# Side-chain swaps in a minibinder against a CoxG family protein

The target is a CoxG family protein from Hyphomicrobiales, and the sequence used here may be just one domain of it. The binding site combines a helical stretch with a neighboring strand and loop. A 67-residue minibinder lies against this surface with its first and third helices.

Target sequence: MELYDEVAINASPKQVYAALNDLDVLKRCIPGCGGLQRLSDTELEAMVVLKIGPIKARFSGIVKLDQSGAPESFSLSGHGNGGMAGHVRGGAQVTLVADGVDRTILRYGARAEVGGKLAQLGNRLVQSTARTLSAKFFETFAVVAGGNAVQAIKR

Starting binder: QDLLEEHIEALLEEARKYDTEPARRFIRRLERKRREYRRQGLRGSARLAQMEKLEDEFGAFLESLDQ

Computed backbone of the complex, before any changes:
Amino acid sequence: MELYDEVAINASPKQVYAALNDLDVLKRCIPGCGGLQRLSDTELEAMVVLKIGPIKARFSGIVKLDQSGAPESFSLSGHGNGGMAGHVRGGAQVTLVADGVDRTILRYGARAEVGGKLAQLGNRLVQSTARTLSAKFFETFAVVAGGNAVQAIKR
Amino acid sequence: QDLLEEHIEALLEEARKYDTEPARRFIRRLERKRREYRRQGLRGSARLAQMEKLEDEFGAFLESLDQ
């Protein structure tokens, strides 16, 4: 599964970057987030309850962060274990581009592989679910970071 | 790129794998909703809310198959 998109956020790149690294903000934005704990400067532990098509599962795992490109970019990678439902492995790259003084264009790309029971789902359903979850995240994130609803970027 | 249309098509494709009356009923309901959404021209947060509702309905459909 691969996914790319852009989102306009009414905040400066520095503010957006800070919000993306604020665990309280992330907990509010991640659909189904049951826990998010920092283990180190570069590692988070997450627990998320998700529906992926017909499969509802609790996923837990480790996410590793690469913040060497702050505040213009960062990347993450990791895996999640959902027990009998299966597992997910993947990563994402985020780039922040200033669009005026108090506005940012956030560009992201994500890749994921699913295994176990999840791998039995149709690719189209997995892809559309991933797009939906990303859209839900950034809808909440734009409000939290910028105080306004997300404005979709025409494509 | 229309996320709502894409998700509806994905759900239809998955549901068509079943040959049961609950599945056929779900497909008819989903197709009716698709026509309604097309007429309304949903955008932004309204589209996202409808996707969440569709996911919940699909989950309920699958639970009905375990009866």

All structures and outcomes here are computed rather than measured, with each verdict on binding resting on how well a predicted interface scores. Every mutant is made from, and compared with, the best design so far, called the parent.

## Helix 3 and the amino terminus

The first mutant changes the binder's Glu55 to Leu. This helix 3 glutamate has no steady contact with the target. The swap is predicted to destabilize the complex, and the mutant cannot be placed on the target with confidence. A polar group may suit this spot even without a fixed partner, though the parent's contacts do not explain the loss.

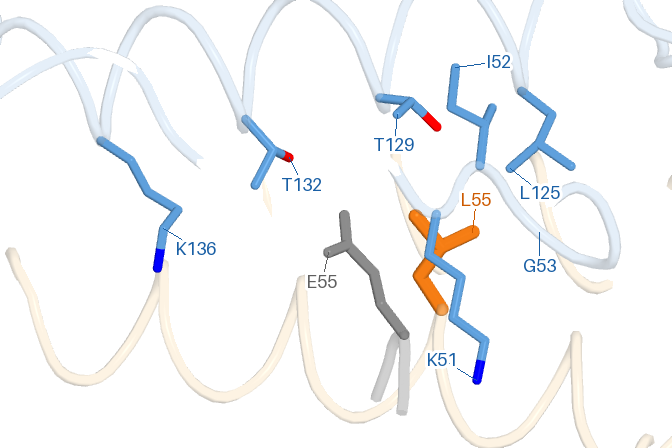
Glu55 to Leu near the target's Lys51, Ile52 and Gly53, with the old side chain in gray, the new one in orange and target residues in blue. Dashes in these pictures mark polar contacts in a single prediction; only those that persist from model to model count as bonds in the text.

At the binder's amino terminus, the swap is Gln1 to Glu. The glutamine sits in a loop and only grazes the target's Arg131. This mutant comes out behind in the prediction, with no reliable pose. An acid near an arginine looks attractive on paper, but a mobile chain end may be poorly placed to pair with it. The cause of the setback is unclear.

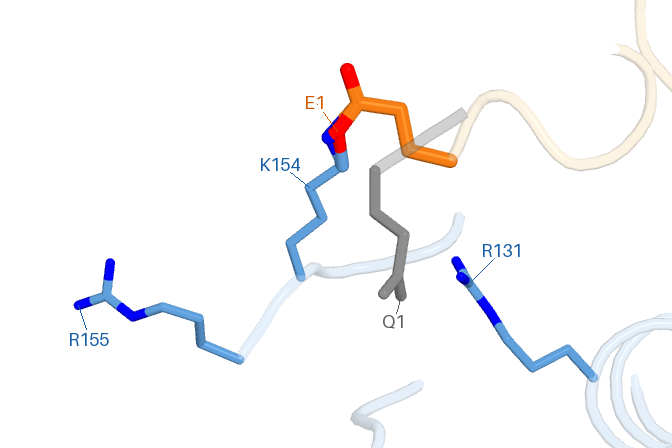
Gln1 to Glu, shown with the target's Arg131, Lys154 and Arg155.

## Position 48 and the middle of helix 1

On helix 3, the binder's Leu48 rests against the target's Ala135, Lys136 and Glu139. Changing Leu48 to Phe is predicted to stabilize the complex, and this mutant becomes the parent.

The ring touches the same target residues, probably covering more of the small alanine and the carbon stems of its charged neighbors. Elsewhere, the binder's Arg47 gains a salt bridge with the target's Glu139. The binder's His7 stops packing on the target's Ser128, and its Phe58 leaves Pro54, so the benefit may involve a shift of the whole binder.

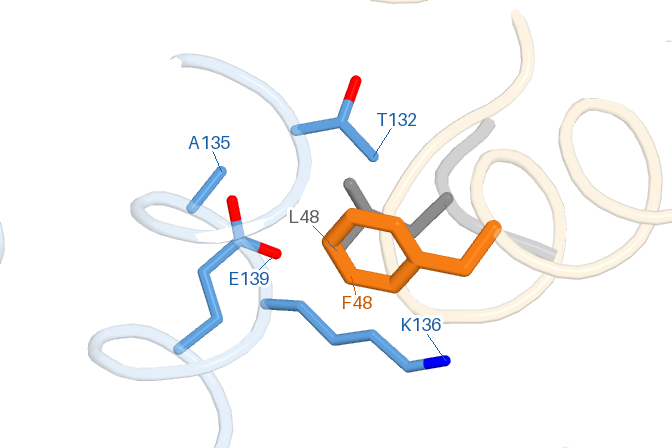
Leu48 to Phe beside the target's Thr132, Ala135, Lys136 and Glu139.

The next mutant changes Leu11 to Phe on helix 1, where the parent's leucine just brushes the target's Leu125. It falls far behind in the prediction, and no dependable arrangement of the two chains emerges. A light contact need not mean spare room: the rigid ring may crowd the target or disturb the packing of the binder's own helices.

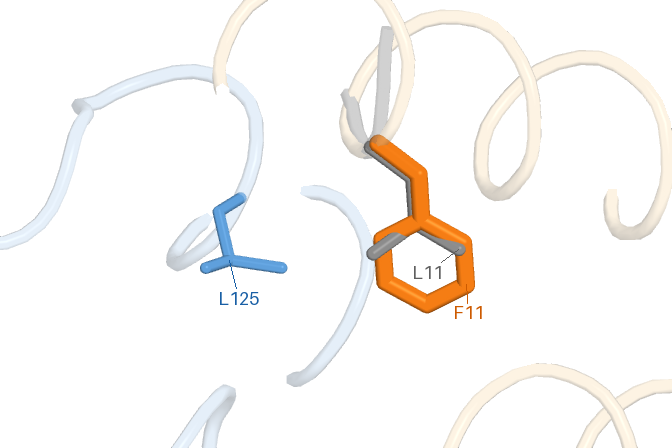
Leu11 to Phe opposite the target's Leu125.

Back on helix 3, Phe48 to Tyr adds a hydroxyl to the ring lying on the target's Ala135, Lys136 and Glu139. The complex is predicted to be strongly destabilized, and its geometry becomes uncertain. The hydroxyl may lack room, or it may lose contact with water without finding a hydrogen-bond partner.

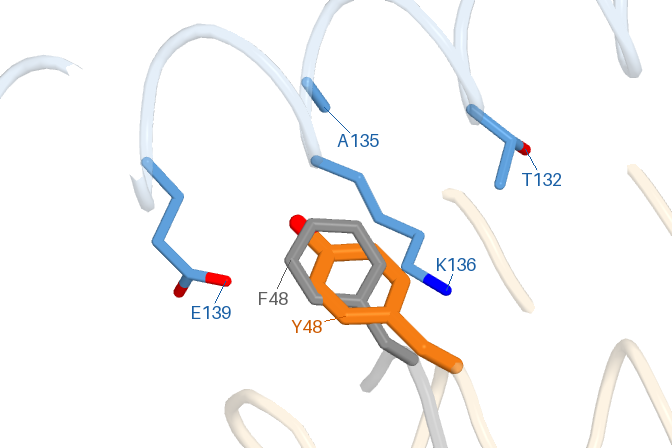
Phe48 to Tyr with the target's Ala135, Lys136 and Glu139.

Glu13 to Asp shortens a helix 1 acid that packs against the target's Arg124. The prediction puts this mutant about level with the parent, which is kept. Asp13 forms a salt bridge with Arg124 in place of the packing contact. An exposed ion pair competes with water, and aspartate is less suited to helices than glutamate, so gains and costs may cancel.

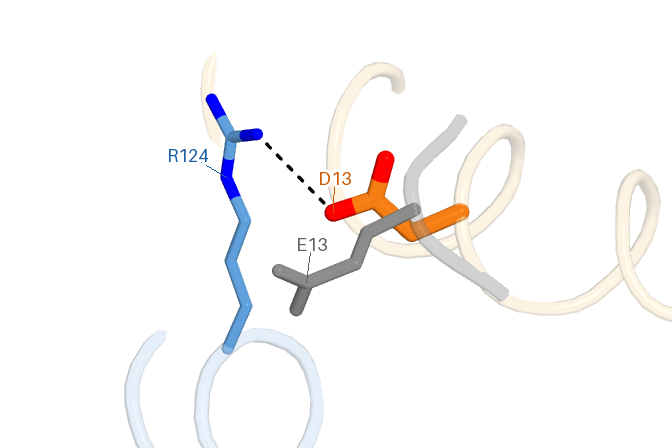
Glu13 to Asp next to the target's Arg124.

With Phe48 to Gln, a flexible amide replaces the ring that covers the target's Ala135, Lys136 and Glu139. The mutant comes out far behind in the prediction and has no trustworthy pose. Glutamine could in principle hydrogen-bond to the lysine or glutamate. Taken with the leucine and tyrosine results, however, this suggests that the patch rewards nonpolar cover of its carbon atoms.

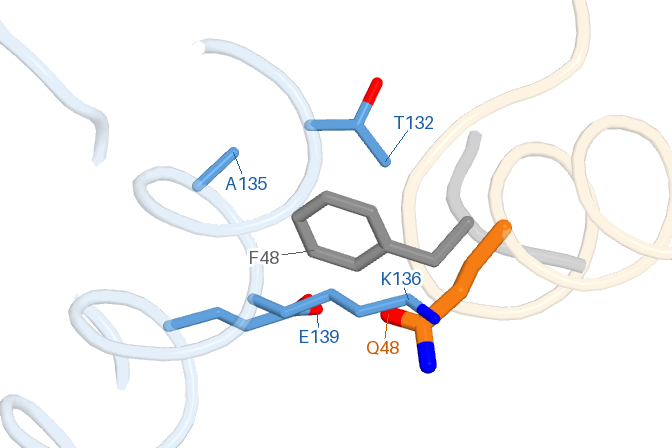
Phe48 to Gln among the target's Thr132, Ala135, Lys136 and Glu139.

## Along helix 1 and the far end of helix 3

The binder's Ala10 sits against the target's Arg124 and Leu125. Swapping Ala10 to Asp is predicted to destabilize the complex severely, leaving no convincing placement. Despite the nearby arginine, this is probably a tight spot where a methyl group fits and a larger, charged group would be pressed against the leucine.

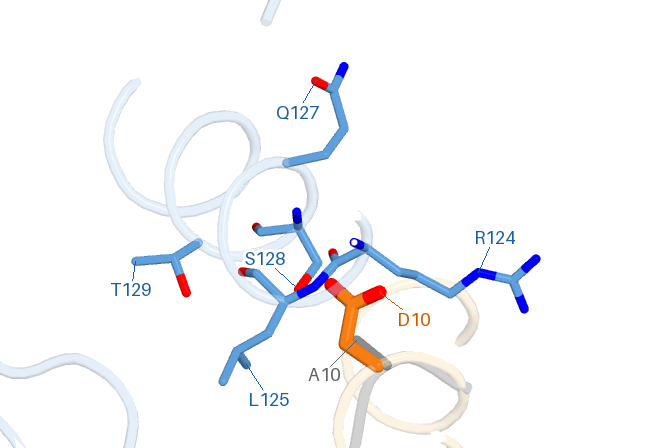
Ala10 to Asp, with the mutant laid onto the parent's pose near the target's Arg124, Leu125 and Ser128.

One turn earlier, Glu6 to Lys reverses the charge of a binder residue that forms a salt bridge with the target's Arg131. The prediction places this mutant far behind the parent, and how it would dock is unresolved. The likely reason is electrostatic, since the swap removes an attraction and brings two positive charges together.

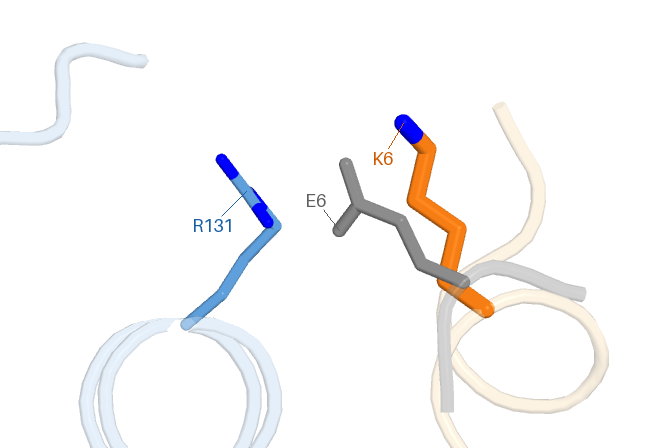
Glu6 to Lys facing the target's Arg131.

Phe58 to Tyr alters a helix 3 ring that, in the parent, lies on Gly53 of the target's loop. Predicted stability is essentially unchanged, so the parent stays. Tyr58 rests on the same glycine. The ring presumably supplies the contact while the hydroxyl finds room or water, which would explain why the same swap differs so much between positions 48 and 58.

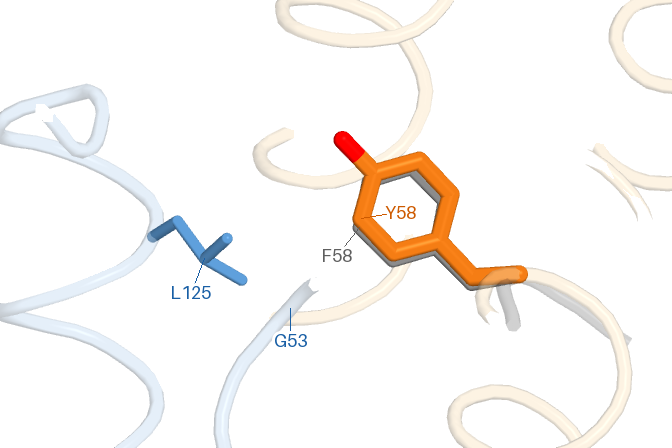
Phe58 to Tyr with the target's Gly53 and Leu125.

Near the start of helix 1, Leu3 to Pro replaces a side chain that packs along the target's Arg131. A large destabilization is predicted, and the model finds no secure pose. Proline lacks leucine's reach and has no backbone NH, so it may both give up the packing and distort the first turn of the helix.

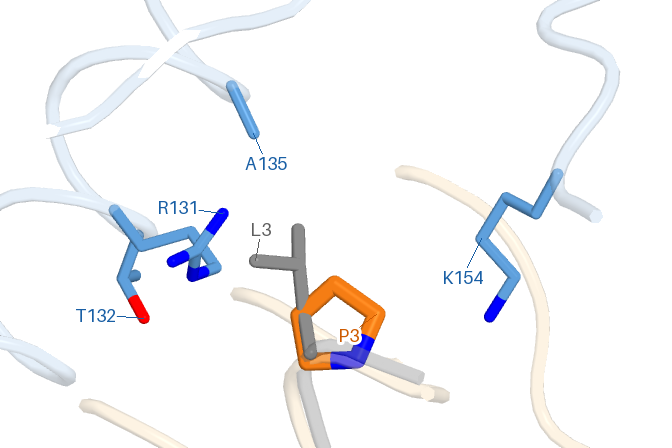
Leu3 to Pro near the target's Arg131, Thr132 and Ala135.

## Around the target's lysines and loops

The binder's Glu52 touched the target's Lys136 in the starting design but has no lasting contact in the parent. Changing Glu52 to Asp puts the mutant ahead in the prediction, and it takes over as parent, carrying Phe48 with it.

Asp52 forms a salt bridge with Lys136. The shorter side chain has fewer conformations and may hold its charge at a better distance from the lysine. The same shortening made little difference at position 13, so the value of a salt bridge seems to depend on its surroundings.

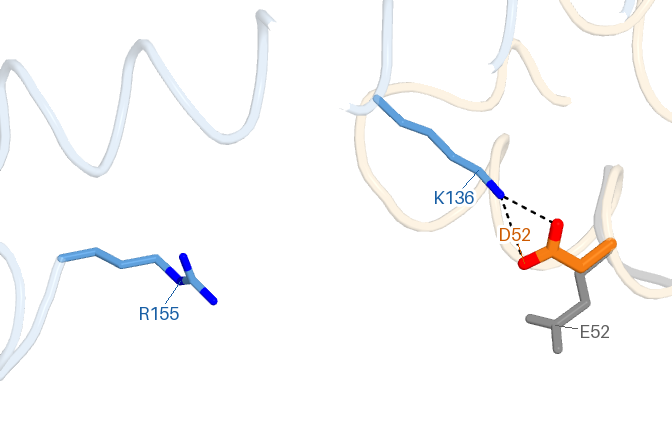
Glu52 to Asp, shown with the target's Lys136 and Arg155.

Glu14 to Lys changes a helix 1 residue that hydrogen-bonds to the backbone of the target's Gly122 and packs on Leu125. This swap is predicted to destabilize the complex greatly.

Lys14 bonds to the backbone of the target's Gln120 instead, while the binder's Leu11 and Phe58 gain packing on Leu125. These new contacts evidently do not compensate. A carboxylate can accept a hydrogen bond from a backbone NH and lysine cannot, and a positive charge probably also sits poorly near the target's Arg124.

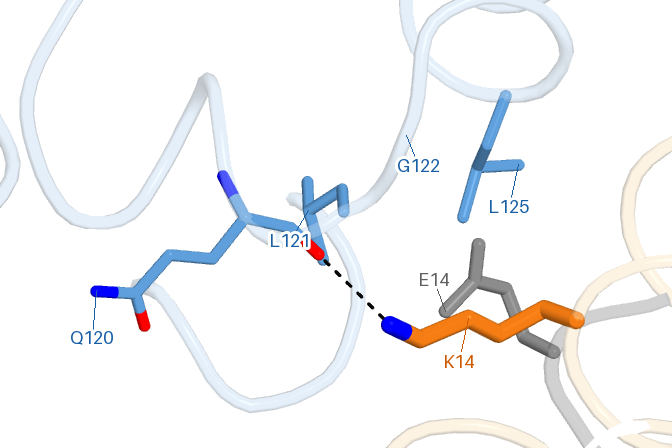
Glu14 to Lys by the target's Gln120, Leu121, Gly122 and Leu125.

On helix 3, Asp56 to Ile removes an acid that pairs with Lys51 on the target's strand. In the prediction, the mutant comes out behind. Ile56 makes no consistent contact with the target, so the swap appears to surrender a salt bridge without adding nonpolar packing.

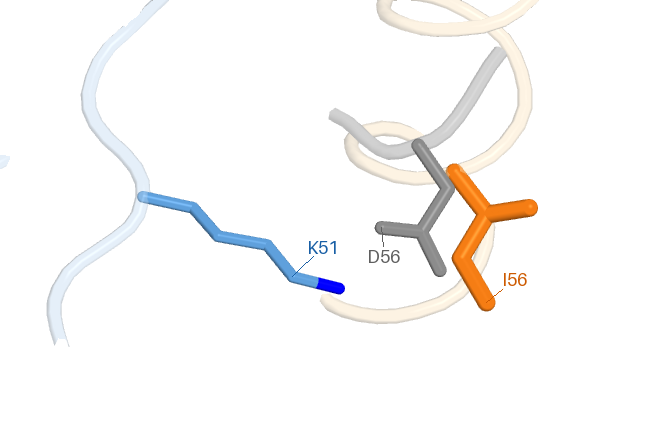
Asp56 to Ile opposite the target's Lys51.

Phe48 to Tyr returns, now in the parent that carries Asp52, where the phenylalanine still covers the target's Ala135, Lys136 and Glu139. Once again the mutant trails far behind in the prediction. This time Tyr48 is modelled against those same residues, so the contacts alone do not explain the penalty. A poorly accommodated hydroxyl remains a plausible cause in both backgrounds.

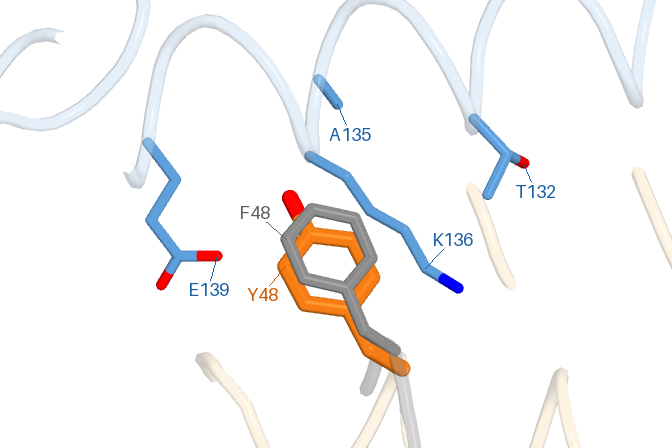
Phe48 to Tyr in the Asp52 background, with the target's Ala135, Lys136 and Glu139.

Toward the end of helix 3, Leu62 to Ile reshapes a side chain that packs on the target's Pro54. The swap is predicted to stabilize the complex and is carried forward.

Ile62 keeps the proline contact, and helix 1 gains packing as well: the binder's His7 on the target's Thr129, Leu11 on Leu125, and Glu14 on Leu121. Isoleucine branches closer to the backbone, which may let the binder settle more snugly across the site.

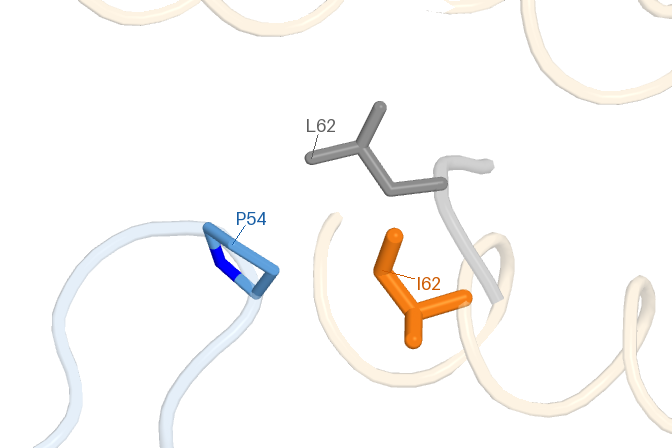
Leu62 to Ile against the target's Pro54.

## The whole interface

The best design combines Leu48 to Phe, Glu52 to Asp and Leu62 to Ile, all on helix 3. It comes out far ahead of the starting binder in the prediction, and its interface is modelled with confidence.

Final binder: QDLLEEHIEALLEEARKYDTEPARRFIRRLERKRREYRRQGLRGSARFAQMDKLEDEFGAFIESLDQ

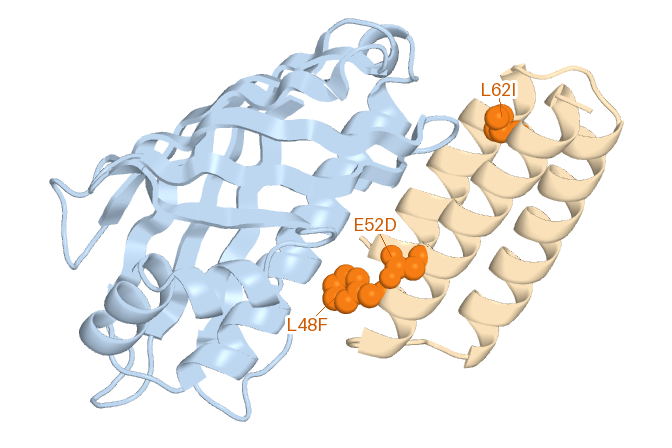
The final complex, with the target in pale blue, the binder in pale orange and the side chains that differ from the start as orange spheres.

On helix 3, the predictions favor nonpolar side chains at both ends of the interface: Phe48 over the target's Ala135, Lys136 and Glu139, and Ile62 on Pro54. Position 58 accepts either Phe or Tyr against the target's loop. Between the ends, acids are preferred, with Asp52 pairing with the target's Lys136 and Asp56 with Lys51. Glu55 also hydrogen-bonds to the backbone of the target's Gly53 in the final model.

On helix 1, the predictions favor Leu3 and Glu6 at the target's Arg131, a small Ala10 and an aliphatic Leu11 at Leu125, and Glu14 at the Gly122 backbone. Either acid serves at position 13. The binder's His7, Glu9, Arg47 and Met51 also contact the target, but they were never varied.

The predictions disfavor positive charge at binder positions 6 and 14, polar groups at 48, aspartate at 10, an aromatic ring at 11, proline at 3 and glutamate at 1. They also argue against trading the acids at 55 and 56 for hydrophobic residues. Overall, they favor a binder that meets this target's lysines and arginines with acids and covers its small nonpolar patches with closely fitted side chains.